Biochemist: The target is a bacterial carboxymuconolactone decarboxylase family protein.

Target sequence: MRLSKPRIAPLSDAELTPEQAEALEAFRPGPVLNIFRTLARAPKALKRFNDWGGYVLSRRNDLPAREREIVILRIGYLCRSGYEFTQHTRIGLQSGLTADEIVRIKQGAGAGWSPADAVLIKACDELHADQFITDPTWAELKAHWSEKQCMDVVFTAAQYTQVSMFLNTFGVQVEDGQTVDPELKVS

Starting minibinder: MKKSEILKFKLKKLAKLLKQLIRLLKDDDNYNGIYNTLFSMEEKFGLEFAKEIFELIEKGKDPKDAIKSLKKLKKKVEKAAKKAEKKDKKEKK

Structural biologist: All structures and effects here are computed, and none has been confirmed by experiment.

Biochemist: What does the first step, Gln20→Arg/Tyr31→Met/Tyr35→Phe in the binder, do?

Structural biologist: Predicted binding is reduced. Arg20 adds a hydrogen bond to the backbone of target Pro29, but in helix 2, Met31 loses tyrosine's hydrogen bond to target Arg59, and Phe35 keeps target Ile91 while leaving Leu57. Those losses may outweigh the gain. The starting design remains the parent.

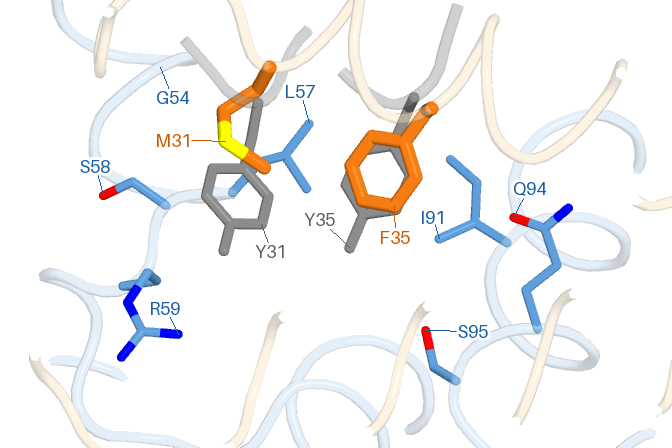
Tyr31→Met/Tyr35→Phe near target Leu57, Arg59 and Ile91, with old side chains gray, new ones orange and target residues blue. The close-ups each come from a single predicted structure, whose polar contacts are dashed; only those that persist from model to model count as bonds in the text.

Biochemist: And Ala50→Ser, in helix 3?

Structural biologist: It improves predicted binding and is carried forward. Alanine only grazes target Gln94, whereas serine hydrogen-bonds to it, probably because a hydroxyl suits that amide while adding little bulk. Binder Tyr31 also trades target Ser58 for Gly53 and Gly54.

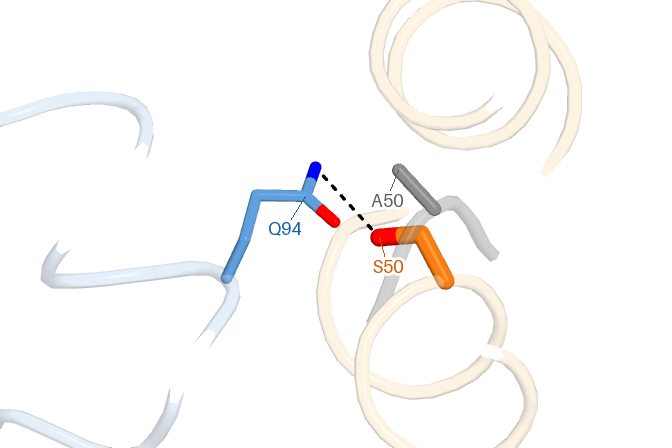
Ala50→Ser beside target Gln94.

Biochemist: What about Gly33→Ser/Ile57→Asp?

Structural biologist: Predicted binding is greatly reduced, and the complex has no reliable arrangement. In the parent, Gly33 lies close to the target loop at Arg28 and Pro29, and the backbone of Ile57 hydrogen-bonds to target Arg59. Crowding at 33 or losing a hydrophobic side chain in helix 3 could be responsible.

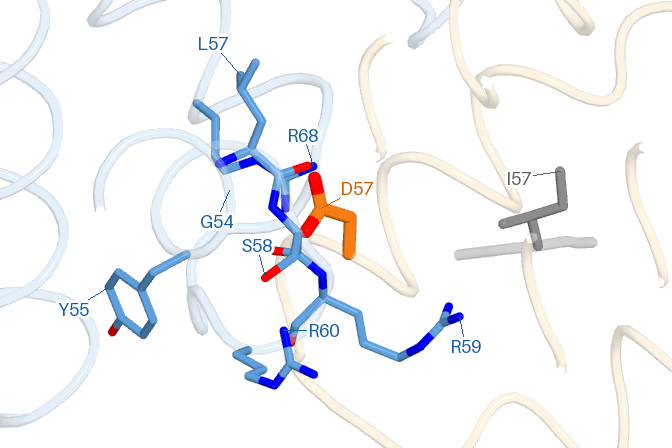
Ile57→Asp, overlaid on the parent's pose, near target Ser58, Arg59 and Arg60.

Biochemist: How does Thr37→Gln fare in helix 2?

Structural biologist: It reduces predicted binding. Threonine has no lasting target contact, and glutamine merely brushes target Pro29 and Gly30. Meanwhile binder Asn36 loses its contacts with those same residues, so the longer side chain may disturb its neighbor.

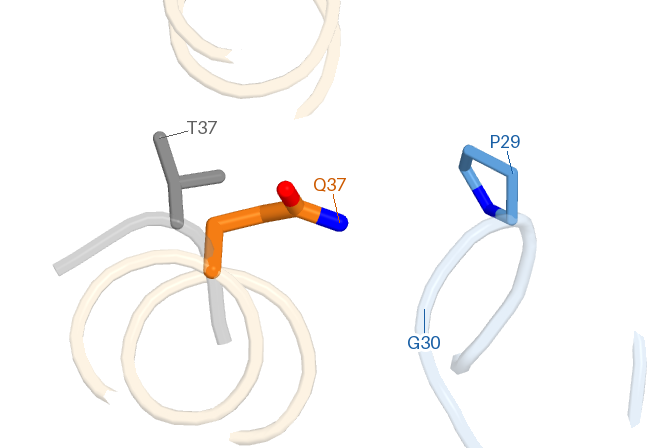
Thr37→Gln near target Pro29 and Gly30.

Biochemist: And Gly33→Glu?

Structural biologist: There is a large reduction in predicted binding. Glutamate reaches target Phe27, but the salt bridge from binder Asp28 to target Arg60 disappears, as does the hydrogen bond from binder Asn30 to the target backbone. A long, charged side chain probably fits poorly here.

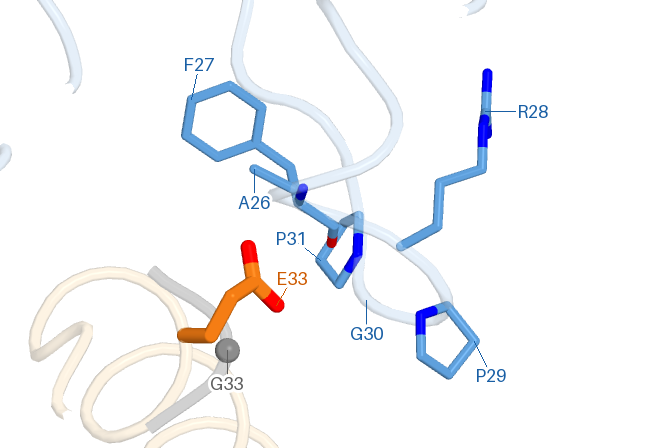
Gly33→Glu beside target Phe27, Arg28 and Pro29.

Biochemist: What happens with Leu47→Phe, in helix 3?

Structural biologist: Predicted binding is reduced. The ring rests against target Leu93 and Gln94 just as leucine does, while binder Glu58 loses its salt bridge to target Arg68. The extra bulk may nudge the helix, though the local contacts don't explain the result.

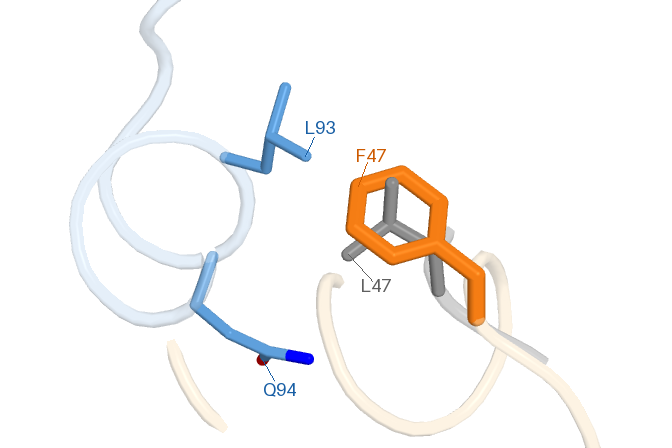
Leu47→Phe beside target Leu93 and Gln94.

Biochemist: And Leu38→Ile/Leu47→Glu?

Structural biologist: That pair sharply reduces predicted binding. Residue 38 skims target Gln94 either way, but Glu47 gives up leucine's snug contact with target Leu93 and Gln94. A charge on that greasy patch is the likelier cause, although the replacements aren't separated.

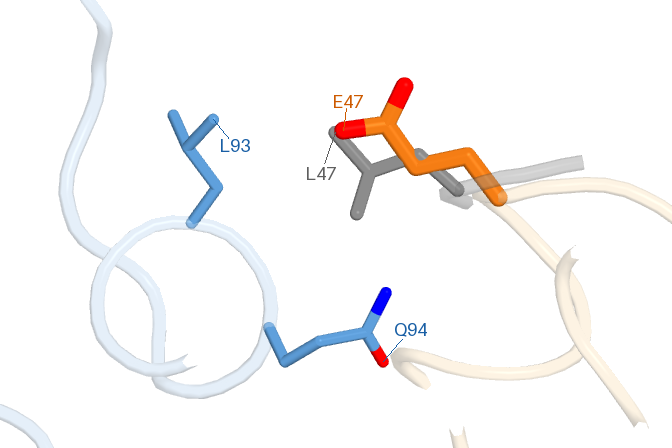
Leu47→Glu near target Leu93 and Gln94.

Biochemist: What comes of Tyr35→Phe/Phe39→Ile/Ile53→Val?

Structural biologist: Predicted binding is reduced, so the Ser50 design stays the parent. Phe35 retains target Leu57 and Ile91, Ile39 keeps target Arg90 but exchanges Gln94 for Ile91, and residue 53 stays off the interface. Binder Asn36 also loses a hydrogen bond to the target loop. No single replacement can be blamed.

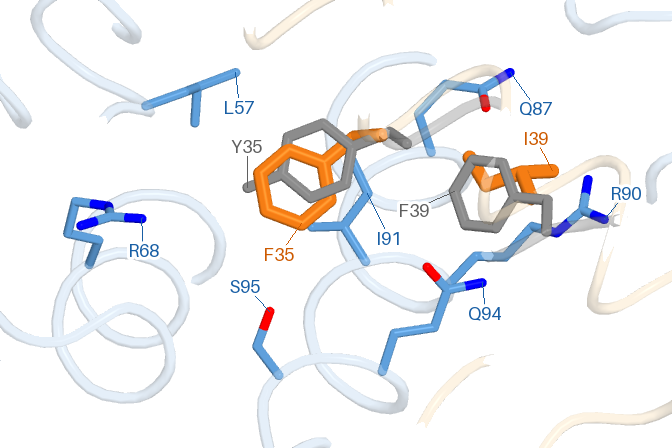
Phe39→Ile/Tyr35→Phe near target Leu57, Arg90, Ile91 and Gln94.

Biochemist: And Asp29→Trp/Glu43→Asp?

Structural biologist: Predicted binding is essentially unchanged, and neither is kept. In the binder's loop, Trp29 swaps a salt bridge to target Arg60 for contact with Gly54, Tyr55 and Arg60. Asp43 gains a salt bridge to target Arg90, while binder Glu58 loses its own to Arg68. Gains and losses seem to cancel.

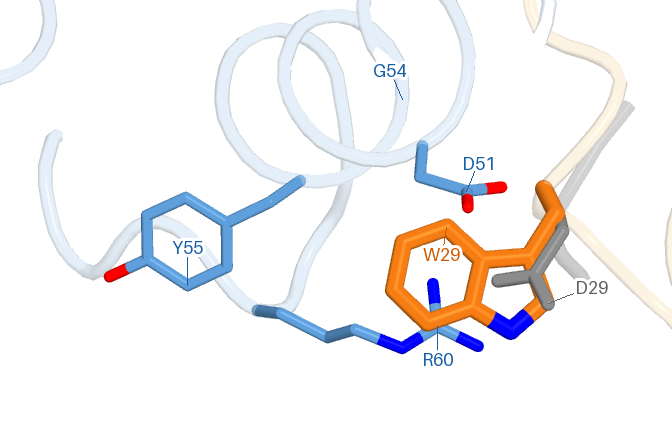
Asp29→Trp beside target Gly54, Tyr55 and Arg60.

Biochemist: What does Glu58→Phe/Pro63→Asp do?

Structural biologist: Predicted binding is improved, and this becomes the parent. Phe58 abandons target Ala65 and Arg68 to lie against Arg59, hydrogen-bonding to it through the backbone. In helix 4, where proline simply touches target Arg59, aspartate forms salt bridges with both Arg59 and Arg60. An acid suits that positive loop, but the whole binder also shifts, so the credit can't be divided.

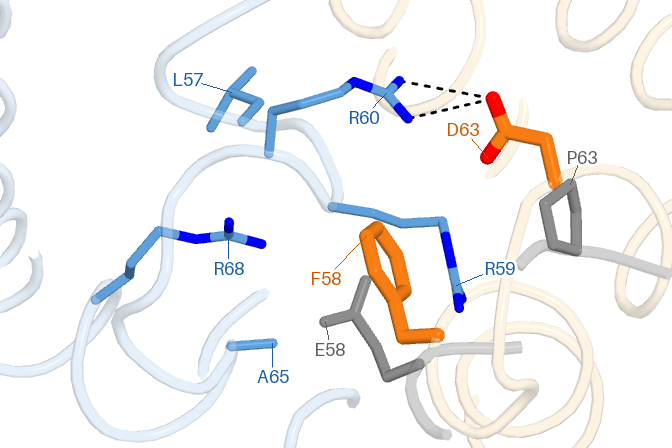
Glu58→Phe/Pro63→Asp near target Arg59, Arg60 and Arg68.

Biochemist: And Glu43→Asn, in helix 2?

Structural biologist: This reduces predicted binding. Glutamate sits at the fringe of target Arg90, and asparagine has no persistent contact. Since aspartate can pair with that arginine too, I infer that negative charge is useful here.

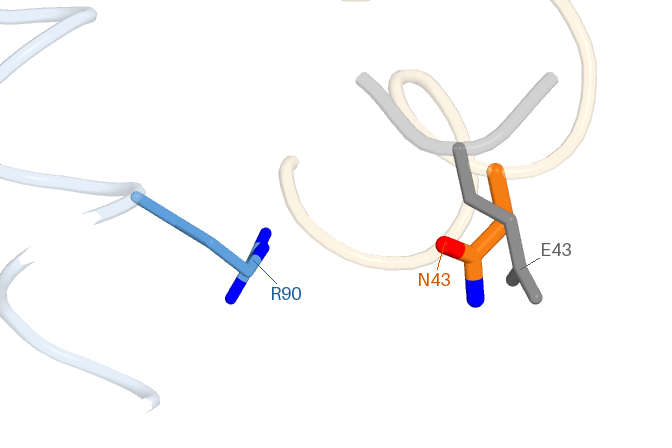
Glu43→Asn near target Arg90.

Biochemist: How about Asn30→Pro/Gly33→Tyr/Leu47→Tyr?

Structural biologist: Predicted binding is much reduced. Pro30 meets target Asn50, and Tyr33 hydrogen-bonds to it while pressing against Ala26 and Phe27. However, Tyr47 largely withdraws from target Leu93 and Gln94, and binder Gln20, Leu24 and Tyr31 each lose a contact. The two bulky rings may spoil the wider fit.

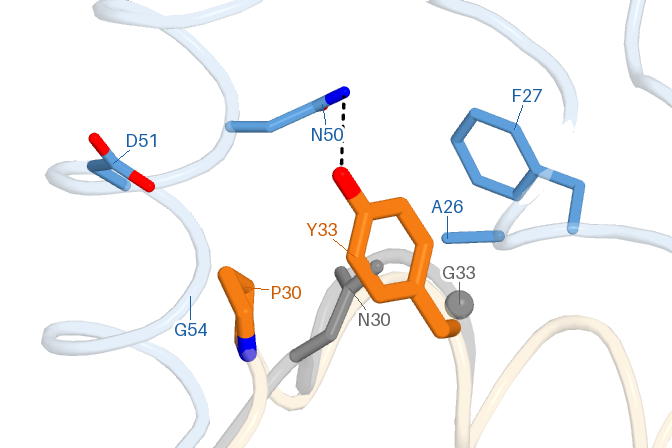
Gly33→Tyr/Asn30→Pro beside target Ala26, Phe27 and Asn50.

Biochemist: And Glu42→Met?

Structural biologist: Here predicted binding is reduced. Methionine lies along target Arg90 and Gln94 but cannot reproduce glutamate's salt bridge to Arg90. This part of helix 2 appears to benefit more from charge pairing than from nonpolar contact.

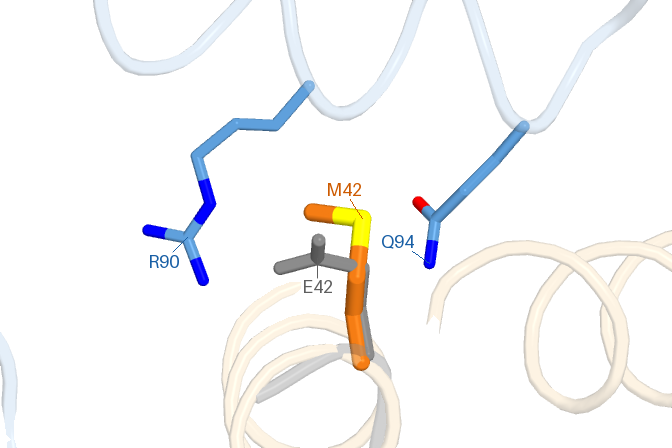
Glu42→Met beside target Arg90 and Gln94.

Biochemist: What about Ile6→Leu, in helix 1?

Structural biologist: It leaves predicted binding about the same and isn't retained. The side chains are similar, and neither engages the target.

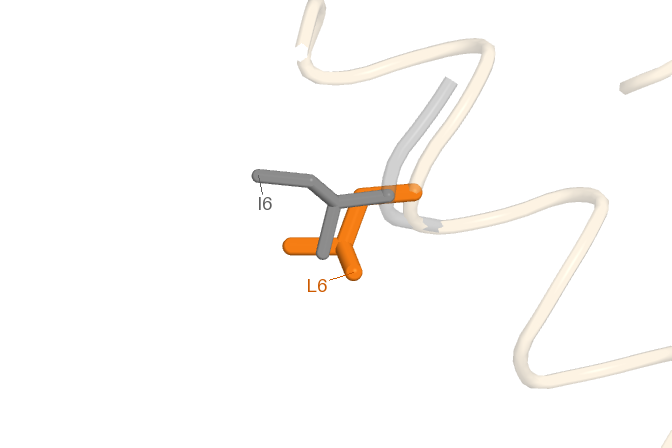
Ile6→Leu, with no target residue close enough to show.

Biochemist: And Gly33→Ala/Thr37→Gln/Ser40→Asn?

Structural biologist: Together they improve predicted binding, giving a new parent. Ala33 nestles against target Ala26 and Phe27, which glycine hardly reaches. Gln37 now hydrogen-bonds to the backbone of target Phe27, Arg28 and Pro29, and Asn40 turns serine's faint contact with target Pro31 into a hydrogen bond to its backbone. Amides are good partners for an exposed loop backbone. Yet Gln37 alone reduces predicted binding in the earlier parent, so its value probably depends on its neighbors or the shifted pose.

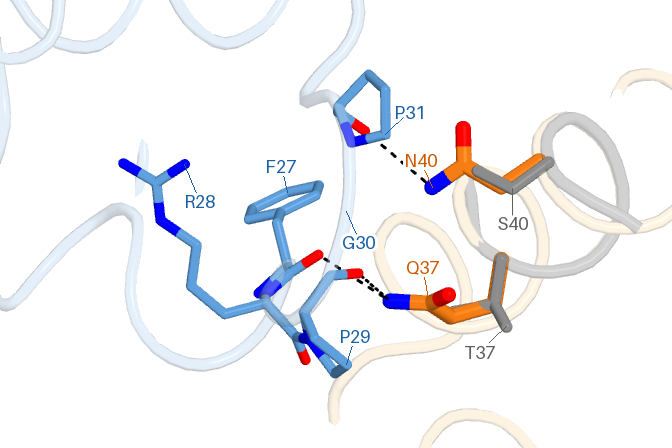
Ser40→Asn/Thr37→Gln along target Phe27, Arg28, Pro29 and Pro31.

Biochemist: What does Ile67→Val do in helix 4?

Structural biologist: Predicted binding is practically unchanged, and the parent stands. Neither side chain holds a target contact, so one carbon fewer seems to matter little.

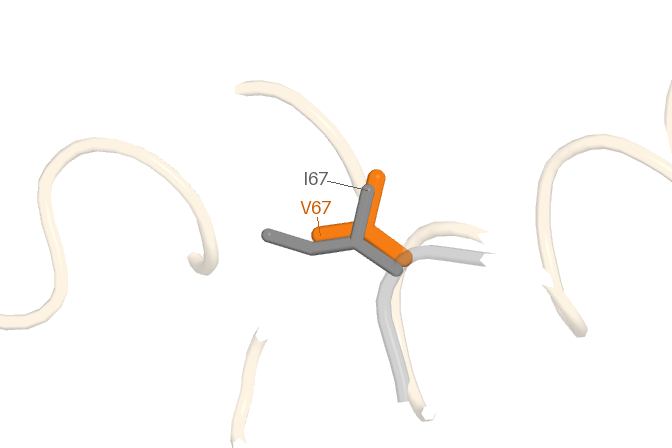
Ile67→Val, with no target residue in range.

Biochemist: And Ser50→Gln?

Structural biologist: It reduces predicted binding. Glutamine hydrogen-bonds to target Gln94, which serine only touches in this parent, but binder Leu47 loses both target Leu93 and Gln94. The longer side chain may gain its bond at leucine's expense.

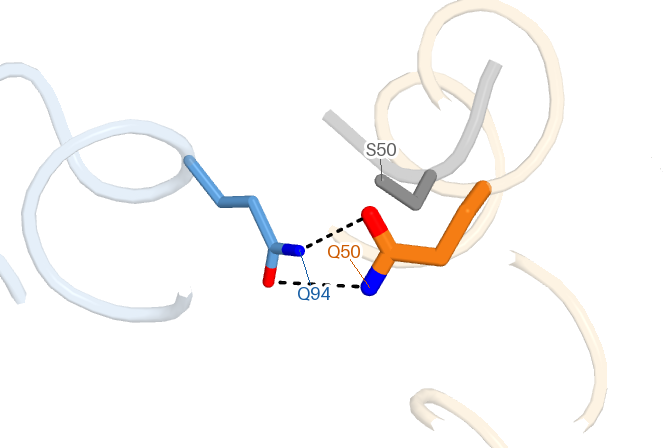
Ser50→Gln beside target Gln94.

Biochemist: Which design comes out best overall?

Structural biologist: The one carrying Gly33→Ala/Thr37→Gln/Ser40→Asn/Ala50→Ser/Glu58→Phe/Pro63→Asp. Its predicted binding is greatly improved over the start, and its interface is modelled with confidence.

Its sequence: MKKSEILKFKLKKLAKLLKQLIRLLKDDDNYNAIYNQLFNMEEKFGLEFSKEIFELIFKGKDDKDAIKSLKKLKKKVEKAAKKAEKKDKKEKK

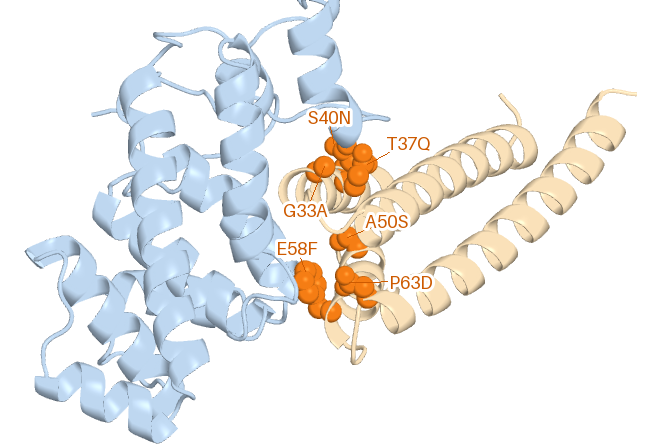
The final complex, with the target pale blue, the binder pale orange and side chains that differ from the start as orange spheres.

Biochemist: So what does this target want from a binder?

Structural biologist: The predictions favor amides at binder positions 36, 37 and 40 to hydrogen-bond with the target backbone from Phe27 to Leu33, together with a small alanine at 33. They favor acids at 42 and 43 for target Arg90, and at 28 and 63 for the loop bearing Arg59 and Arg60, with Phe58 alongside. Binder Tyr31, Tyr35, Phe39 and Phe54 supply aromatic contact around target Leu57, Arg90, Ile91 and Ser95, while the target's Leu93 and Gln94 patch suits leucine at 47 and a small, polar serine at 50. Several of these preferences rest on grouped replacements. The predictions argue against bulk or charge at 33 and 47, removing the acids facing Arg90, and lengthening residue 50.